Side-chain substitutions in a nanobody against an endonuclease

The nanobody covered a surface of its target, an endonuclease, where strands rich in hydrophobic residues met a helix and loops carrying both basic and acidic side chains. All structures and binding outcomes here were predicted by computer, not measured.

Target sequence: MGAVSTSLIEEARTIFSNLGYEVTDDGEELRAERKWRTVHVTTADPEQAATHGQLRCFVARAERAAEVRQRLLAAEPEYDWAVVSVDDDDYRVLHPDADVLPAP

Starting nanobody: EVQLVESGGGLVQAGGSLRLFCAASGFTSNYYVSAWLRQAPGKRREWVADIFAGGTINYADSVKDRFTISRDNAKNTVSLQMNSLKPEDTAIYFCARFLLEVILLGLEDSEDFGYWGQGTQVTVSS

In silico complex, binder last:
């Protein structure tokens, strides 16, 4: 892999693939499947993204991830969601509840 | 203190039914994935069913159409209705709660993550 920069959607594909998901394209989004779970993965802003499905993951650059989370909290969508915050070499999952308990 | 307590296990004949209950206390939020897992003697722990905060429900193929997970947020309980029970359903059943990130990262199979109850035995005979 010699790319100088990689699009955010391709980083998302890599993240979910490395986690063991089978990832396929679904229009402008990704569909990630593992066992009985389907996650709809998008890099779009919450207001522009599709709203169907049961579990939606928003992938954002680290400097924007908290803003995306706040917009989702304000929108109170009917689906379950999480935000994946991507940094150069790492990623974090931001939980909807701000009072997230300490990691195990 | 956070606590999960299972109840409703027991001995039942094949084809019968049981309903398991999981009472939660000490949690400050409902933003967890609530799940039932089971472990048969000599086997690895197996995911059975889960329910997400927003209501998404998933079942393992082996129990689909026979088991039903449900939640009562007012009572902070999650239950598992088990119908058409088979001897292969014999196991210790655990209720658990996981942060969504644990589920997304595929870590729920590790006993080091999430909050767990003590388990309740279900035995399905002949």
């Amino acid at each position: 892999m010699g790319a100088v920069s990689t699009s955010l959607i391709e980083e998302a594909r890599t993240i979910f693939s490395n986690l063991g998901y089978e990832v396929t394209d679904d229009g402008e989004e990704l569909r990630a499947e593992r066992k009985w779970r389907t996650v709809h993965v998008t890099t779009a802003d919450p207001e522009q993204a599709a709203t169907h499905g049961q579990l939606r993951c928003f992938v954002a650059r680290a400097e924007r991830a908290a803003e995306v989370r706040q917009r989702l909290l304000a929108a109170e969508p009917e689906y379950d969601w999480a935000v994946v915050s991507v940094d150069d070499d790492d990623y974090r999952v931001l939980h909807p509840d701000a009072d997230v308990l300490p990691a195990p | 203190e956070v606590q999960l307590v299972e109840s409703g296990g027991g001995l039942v004949q094949a084809g019968g039914s049981l309903r398991l209950f999981c009472a939660a206390s000490g949690f400050t939020s409902n933003y967890y994935v609530s799940a039932w897992l089971r472990q048969a003697p000599g086997k690895r722990r197996e995911w059975v069913a889960d329910i997400f905060a927003g209501g998404t429900i998933n079942y393992a193929d082996s129990v689909k159409d026979r088991f039903t997970i449900s939640r009562d947020n007012a009572k902070n309980t999650v239950s598992l209705q088990m119908n058409s029970l088979k001897p292969e359903d014999t196991a210790i059943y655990f209720c658990a709660r996981f942060l969504l990130e644990v589920i997304l990262l595929g870590l729920e199979d590790s006993e080091d993550f999430g909050y767990w109850g003590q388990g309740t035995q279900v035995t399905v005979s002949s």

Residues are numbered sequentially along each chain, not by an antibody scheme. At the start, the binder's CDR1 loop lay against target His95 to Asp97, CDR2 reached target Trp36, Gln54, Leu55 and Asp80, and the long CDR3 crossed the strands. Each mutant was made from the incumbent, the best design so far, and compared with it.

The first mutant combined G54F, T56E and L100F, and the modelled interface improved. In CDR2, Phe54 kept glycine's backbone hydrogen bond to target Asp80 and added packing against Glu78, Tyr79 and Asp80, while binder Glu56 stayed on target Gln54. In CDR3, Leu100 had rested on target Leu55, whereas Phe100 reached Asp80, Trp81 and Ala82. The rings probably buried more surface, although no substitution could be credited alone. All three were carried forward.

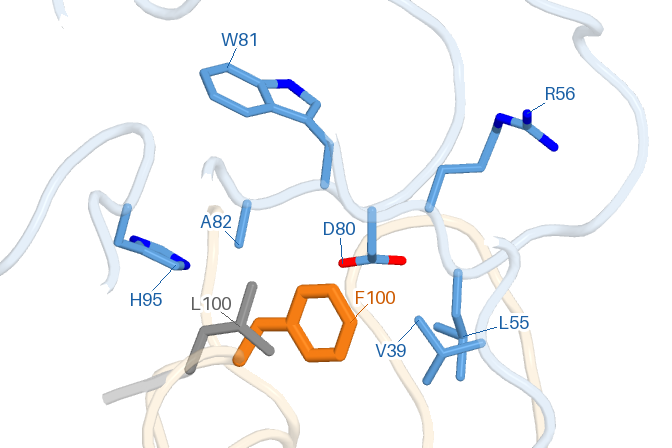
L100F, with the old side chain in gray, the new one in orange, and target residues including Leu55, Asp80, Trp81 and Ala82 in blue. Only one of the repeated predictions is pictured each time, with dashes for its possible hydrogen bonds; some don't hold up in repeat predictions, and the text doesn't count them.

With F100Y and G114M, both in CDR3, predicted binding was weaker. Tyr100 retained the ring's packing, touched target Leu55 and formed a hydrogen bond to the backbone of target Arg56. Binder Met114 found no lasting partner. Burying a hydroxyl can cost more in lost hydration than a hydrogen bond repays, but replacing a flexible glycine may also have strained the loop. The incumbent stayed.

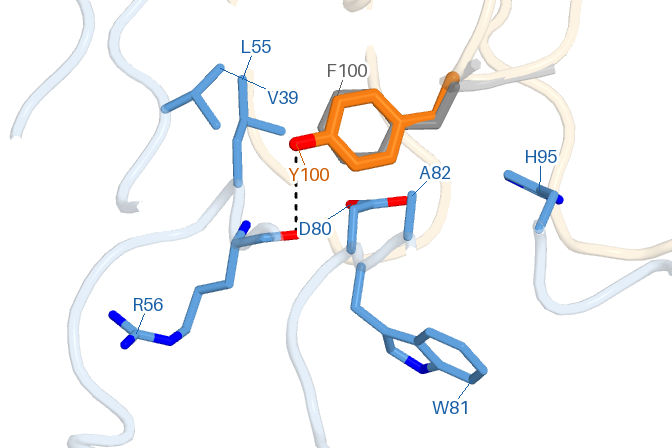
F100Y beside target Leu55, Arg56, Asp80, Trp81 and Ala82.

Pairing F100M with L104E made predicted binding much weaker. The mutant could not be placed reliably on the target, so its contacts were unknown. In the incumbent's CDR3, Leu104 lay against target Phe16 and Val39. A carboxylate would be expected to suit that hydrophobic patch poorly, and losing the binder's Phe100 ring may have added to the cost.

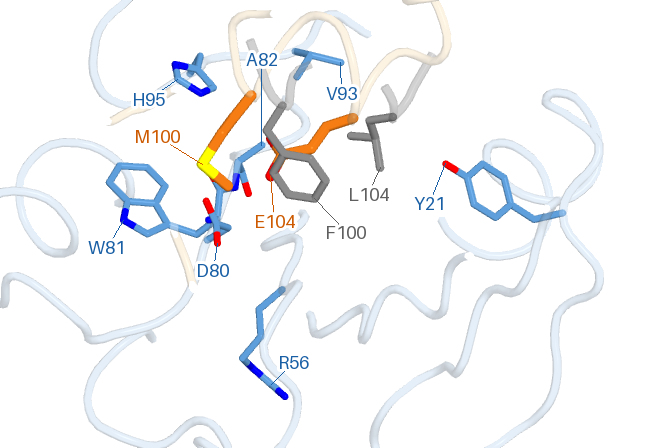
L104E and F100M laid onto the incumbent's pose, near target Tyr21, Trp81, Ala82 and Val93.

The CDR1 substitutions F27Y and S29V left the modelled interface essentially unchanged. Neither aromatic residue at position 27 engaged the target steadily. Ser29 had grazed target Asp97 and Asp99, and Val29 leaned on Asp97, but a small hydrophobic group against a charged residue presumably offered little. Neither substitution was kept.

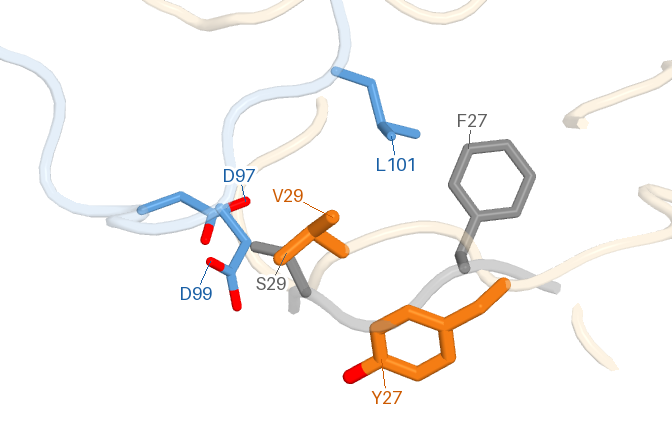
S29V and F27Y with target Asp97, Asp99 and Leu101.

Predicted binding also held level with N58L in CDR2. Asn58 had contacted target Trp36, and leucine reached both Trp36 and Arg37. Elsewhere, binder Phe100 gained target Leu55 while binder Phe52 lost Arg37, so the gains and loss may have cancelled. The incumbent kept its asparagine.

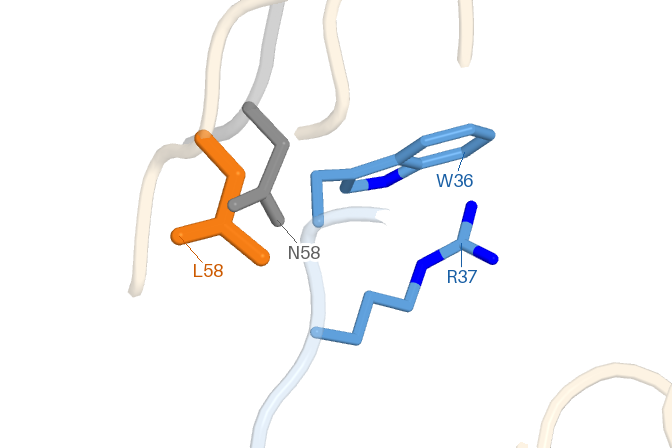
N58L next to target Trp36 and Arg37.

A mutant carrying F52H and I103R had far weaker predicted binding, and no dependable pose emerged. In the incumbent, Phe52 of CDR2 lay against target Arg37, Leu55 and Asp80, and Ile103 of CDR3 met the same arginine. Histidine offered a smaller, more polar ring, while Arg103 would have put positive charge near target Arg37. Either could have been responsible.

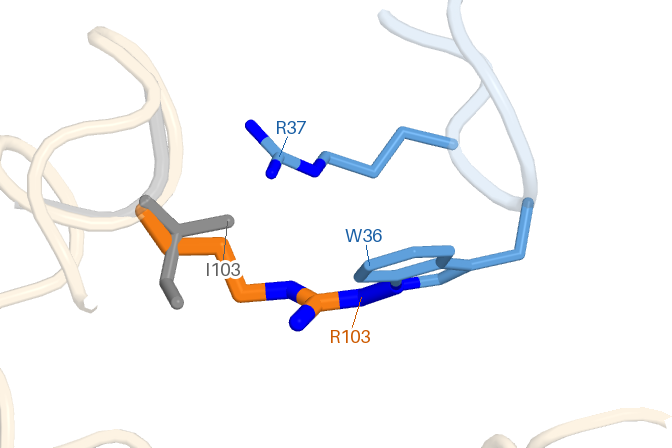
I103R with target Trp36 and Arg37.

The modelled interface deteriorated sharply under I103V, D112N and G114K, all in CDR3. Val103 still touched target Arg37 but lacked isoleucine's backbone hydrogen bond to Arg34. Binder positions 112 and 114 lost their faint contact with the target's tail around Pro102. Removing an acid and adding a lysine also made the loop more positive, perhaps a drawback near the target's basic residues, though the causes could not be separated.

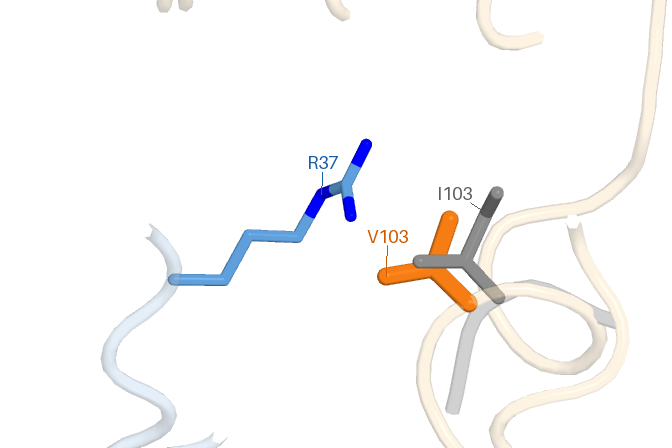
I103V beside target Arg37.

L99F and E101S together gave stronger predicted binding. In CDR3, Leu99 had contacted target His95, and the larger Phe99 extended over Asp97 and Ala98 as well. Binder Ser101 kept glutamate's contact with target Val93 and added His95. Nearby, binder Phe100 gained target Val39, and binder Leu105 gained target Leu101. A broad ring paired with a small, uncharged residue plausibly let the loop settle closer. This mutant became the incumbent.

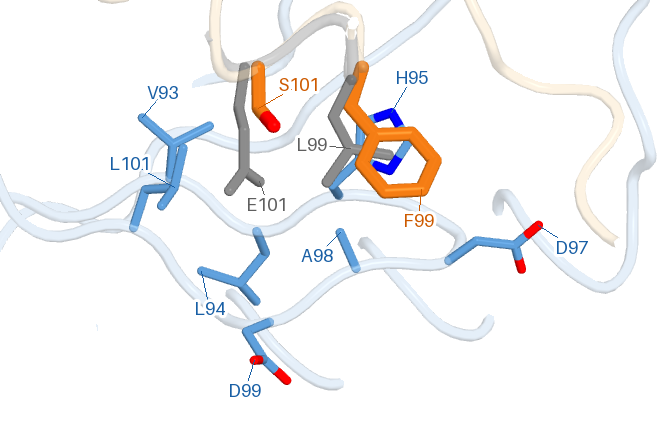
L99F and E101S along target Val93, His95, Asp97 and Ala98.

With F113L alone, the modelled interface improved. Both side chains at this CDR3 position only brushed target Leu101. Binder Leu104 lost contact with target Val93, and the salt bridge from binder Asp109 to target Lys35 disappeared, so the contacts did not explain the gain. Leu113 was carried forward.

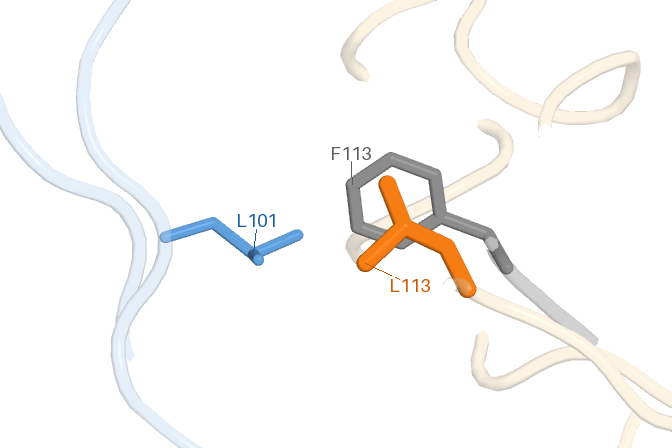
F113L near target Leu101.

L104I made predicted binding much weaker. Isoleucine preserved the backbone hydrogen bond to target Tyr21 and the contact with Phe16, but exchanged Val39 for Cys57. Further along CDR3, Phe99 came away from target Asp97 and Ala98. Since leucine and isoleucine are isomers, shape was the likely cause: branching closer to the backbone may have shifted the loop.

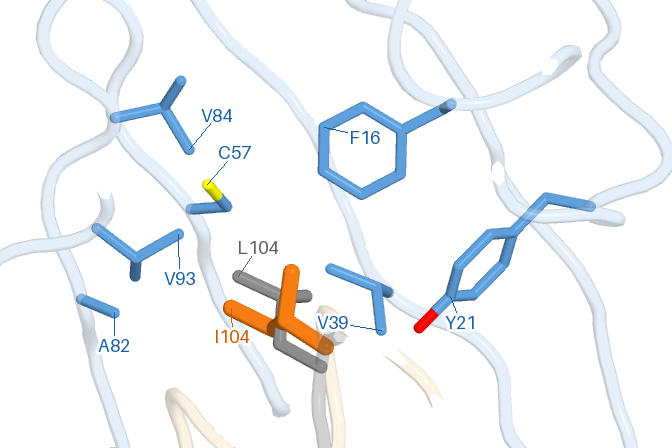
L104I among target Phe16, Tyr21, Val39 and Cys57.

When F54R, F99L and S101Y were combined, the modelled interface deteriorated greatly. Binder Arg54 kept phenylalanine's contacts and added a hydrogen bond to the backbone of target Pro77. In CDR3, Leu99 held only target His95, Tyr101 reached out to target Val100, and Leu105 lost target Tyr91 and Leu101. The new contacts apparently did not compensate for a less well seated CDR3, although no single substitution could be blamed.

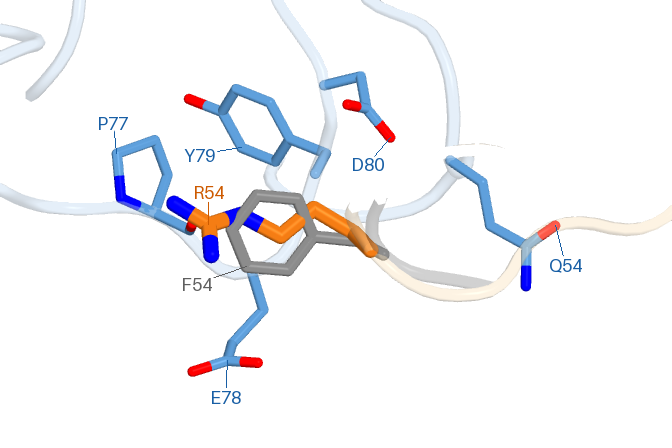
F54R beside target Pro77, Glu78, Tyr79 and Asp80.

Predicted binding was weaker for the mutant with N30R, Y31Q and G106Y. In CDR1, Arg30 remained at the fringe of target Asp97. Binder Tyr31 had spanned target His95, Pro96 and Asp97, whereas glutamine touched only Pro96. In CDR3, Tyr106 gained target Pro104, but Ile103 lost its backbone hydrogen bond to target Arg34. Removing the flat Tyr31 ring was one plausible cause.

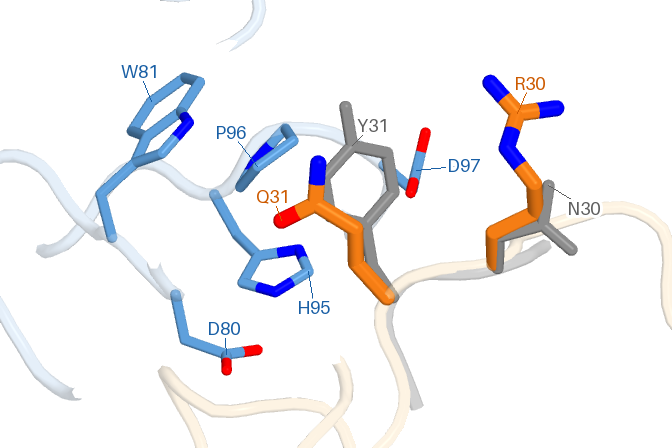
Y31Q and N30R with target His95, Pro96 and Asp97.

The modelled interface deteriorated with L113I. Isoleucine gave up leucine's glancing contact with target Leu101, while binder Leu104 regained target Val93. These small changes explained little. Leucine had now outperformed both phenylalanine and isoleucine here, perhaps through an effect on the shape of CDR3.

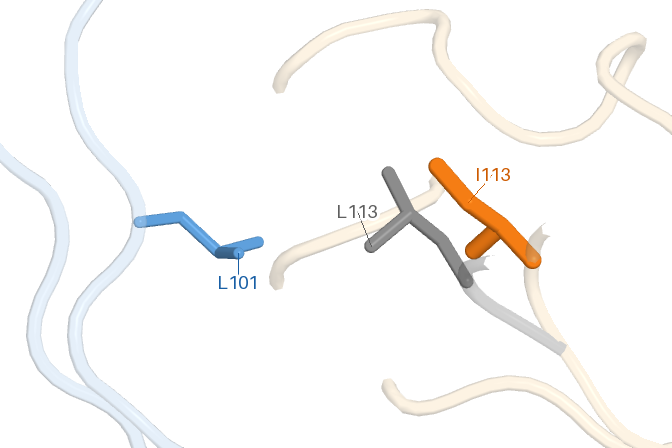
L113I near target Leu101.

Combining E56V, F99P and S101F led to far weaker predicted binding. Binder Val56 matched glutamate's contacts with target Gln54 and Leu55. Binder Pro99, however, left target His95, Asp97 and Ala98 for Leu101, and binder Phe101 lost target Val93. Binder Leu105 again parted from target Tyr91 and Leu101. Proline's restricted backbone and the added bulk at position 101 could each have distorted CDR3.

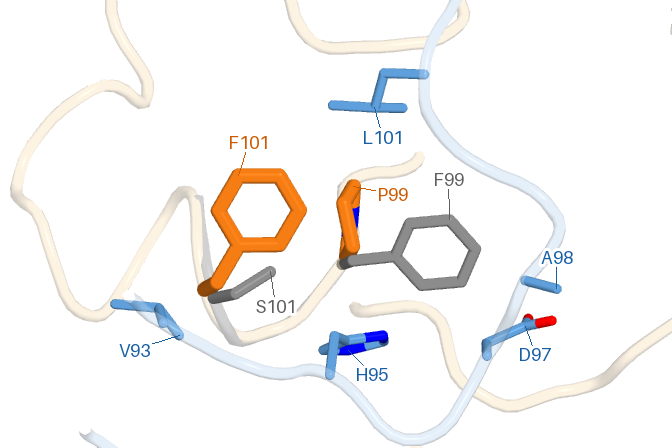
S101F and F99P with target Val93, His95, Asp97, Ala98 and Leu101.

E56A, F99M and L105E caused a large deterioration in the modelled interface. Binder Ala56 no longer reached target Leu55, and binder Met99 traded target Asp97 and Ala98 for Leu101. Binder Leu105 had nestled among target Leu19, Tyr91, Val93, Leu101 and Pro104; glutamate kept Leu19 and Val93 and made a hydrogen bond to Tyr91. That bond probably could not pay for placing a charge in such nonpolar surroundings, though the other substitutions may have contributed.

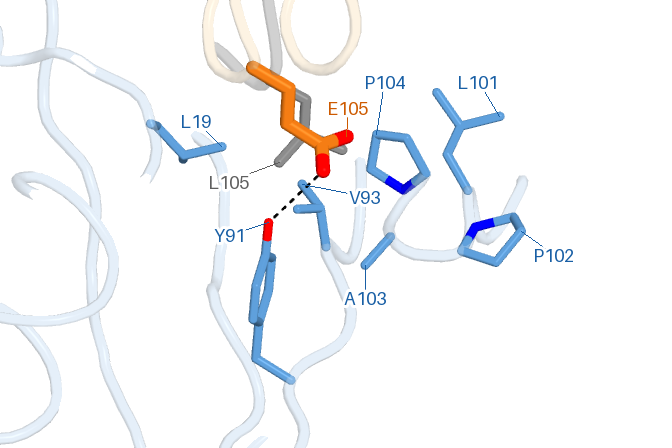
L105E among target Leu19, Tyr91, Val93, Leu101 and Pro104.

On its own, F100V left predicted binding much weaker. The binder's ring had contacted target Val39, Leu55, Asp80, Trp81 and Ala82, a site that valine scarcely reached. Packing also loosened in CDR2, where Phe52 lost target Arg37 and Glu56 lost target Leu55. This isolated substitution suggested that hydrophobicity was not enough at position 100 without the size to fill the site.

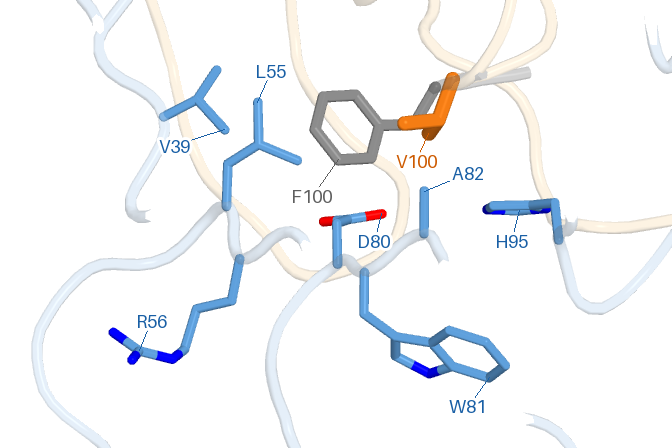
F100V with target Val39, Leu55, Asp80, Trp81 and Ala82.

The modelled interface deteriorated markedly with F99P and S101T. Binder Thr101 kept serine's contacts with target Val93 and His95, but binder Pro99 retained only His95. Binder Tyr31 lost target His95, and binder Leu105 lost target Tyr91 and Leu101. Because the change at position 101 was modest, proline seemed the likelier cause, although it was never tested alone.

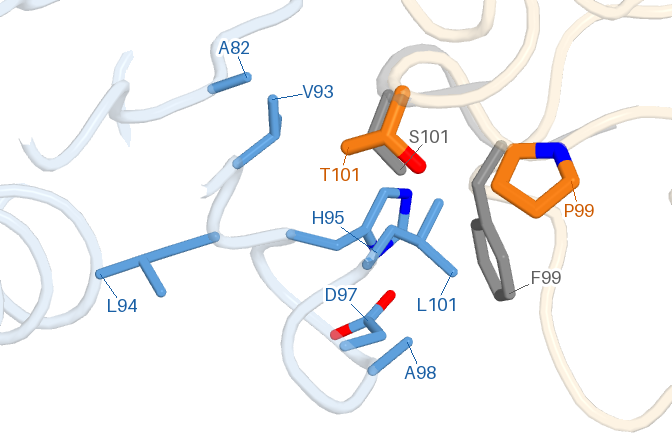
S101T and F99P beside target Val93, His95, Asp97 and Ala98.

The best design overall carried G54F, T56E, L99F, L100F, E101S and F113L. Its predicted binding was far stronger than that of the starting nanobody, and its interface was modelled with confidence.

Final nanobody: EVQLVESGGGLVQAGGSLRLFCAASGFTSNYYVSAWLRQAPGKRREWVADIFAFGEINYADSVKDRFTISRDNAKNTVSLQMNSLKPEDTAIYFCARFFFSVILLGLEDSEDLGYWGQGTQVTVSS

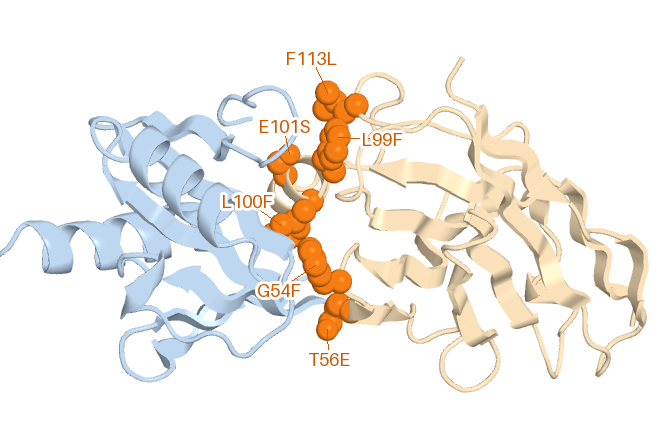
The whole final complex, with the target in pale blue, the binder in pale orange and the side chains that differ from the start as orange spheres.

Against this target, the predictions favored a CDR3 with closely fitting hydrophobic side chains: Phe100 filling the site around target Val39, Leu55 and Trp81, Leu104 against target Phe16, and Leu105 against target Leu19 and Val93. Single substitutions gave the clearest support for Phe100 and Leu104, and also for Leu113, despite its slight contact. Binder Phe99 and a small Ser101 were favored as a pair beside target His95.

Around that core, the preferred design placed Tyr31 on target His95 to Asp97, Phe54 on target Glu78 to Asp80, and Phe52 and Ile103 against target Arg37, which also formed salt bridges with binder Asp50 and Glu108. The predictions disfavored valine at binder position 100 and isoleucine at 104 or 113. With less certainty, because the substitutions came in groups, they also disfavored charge at 103 to 105, proline at 99, bulky rings at 101 and more polar replacements at 31, 52 or 100. Added hydrogen bonds did not rescue the mutants that gave up hydrophobic fit.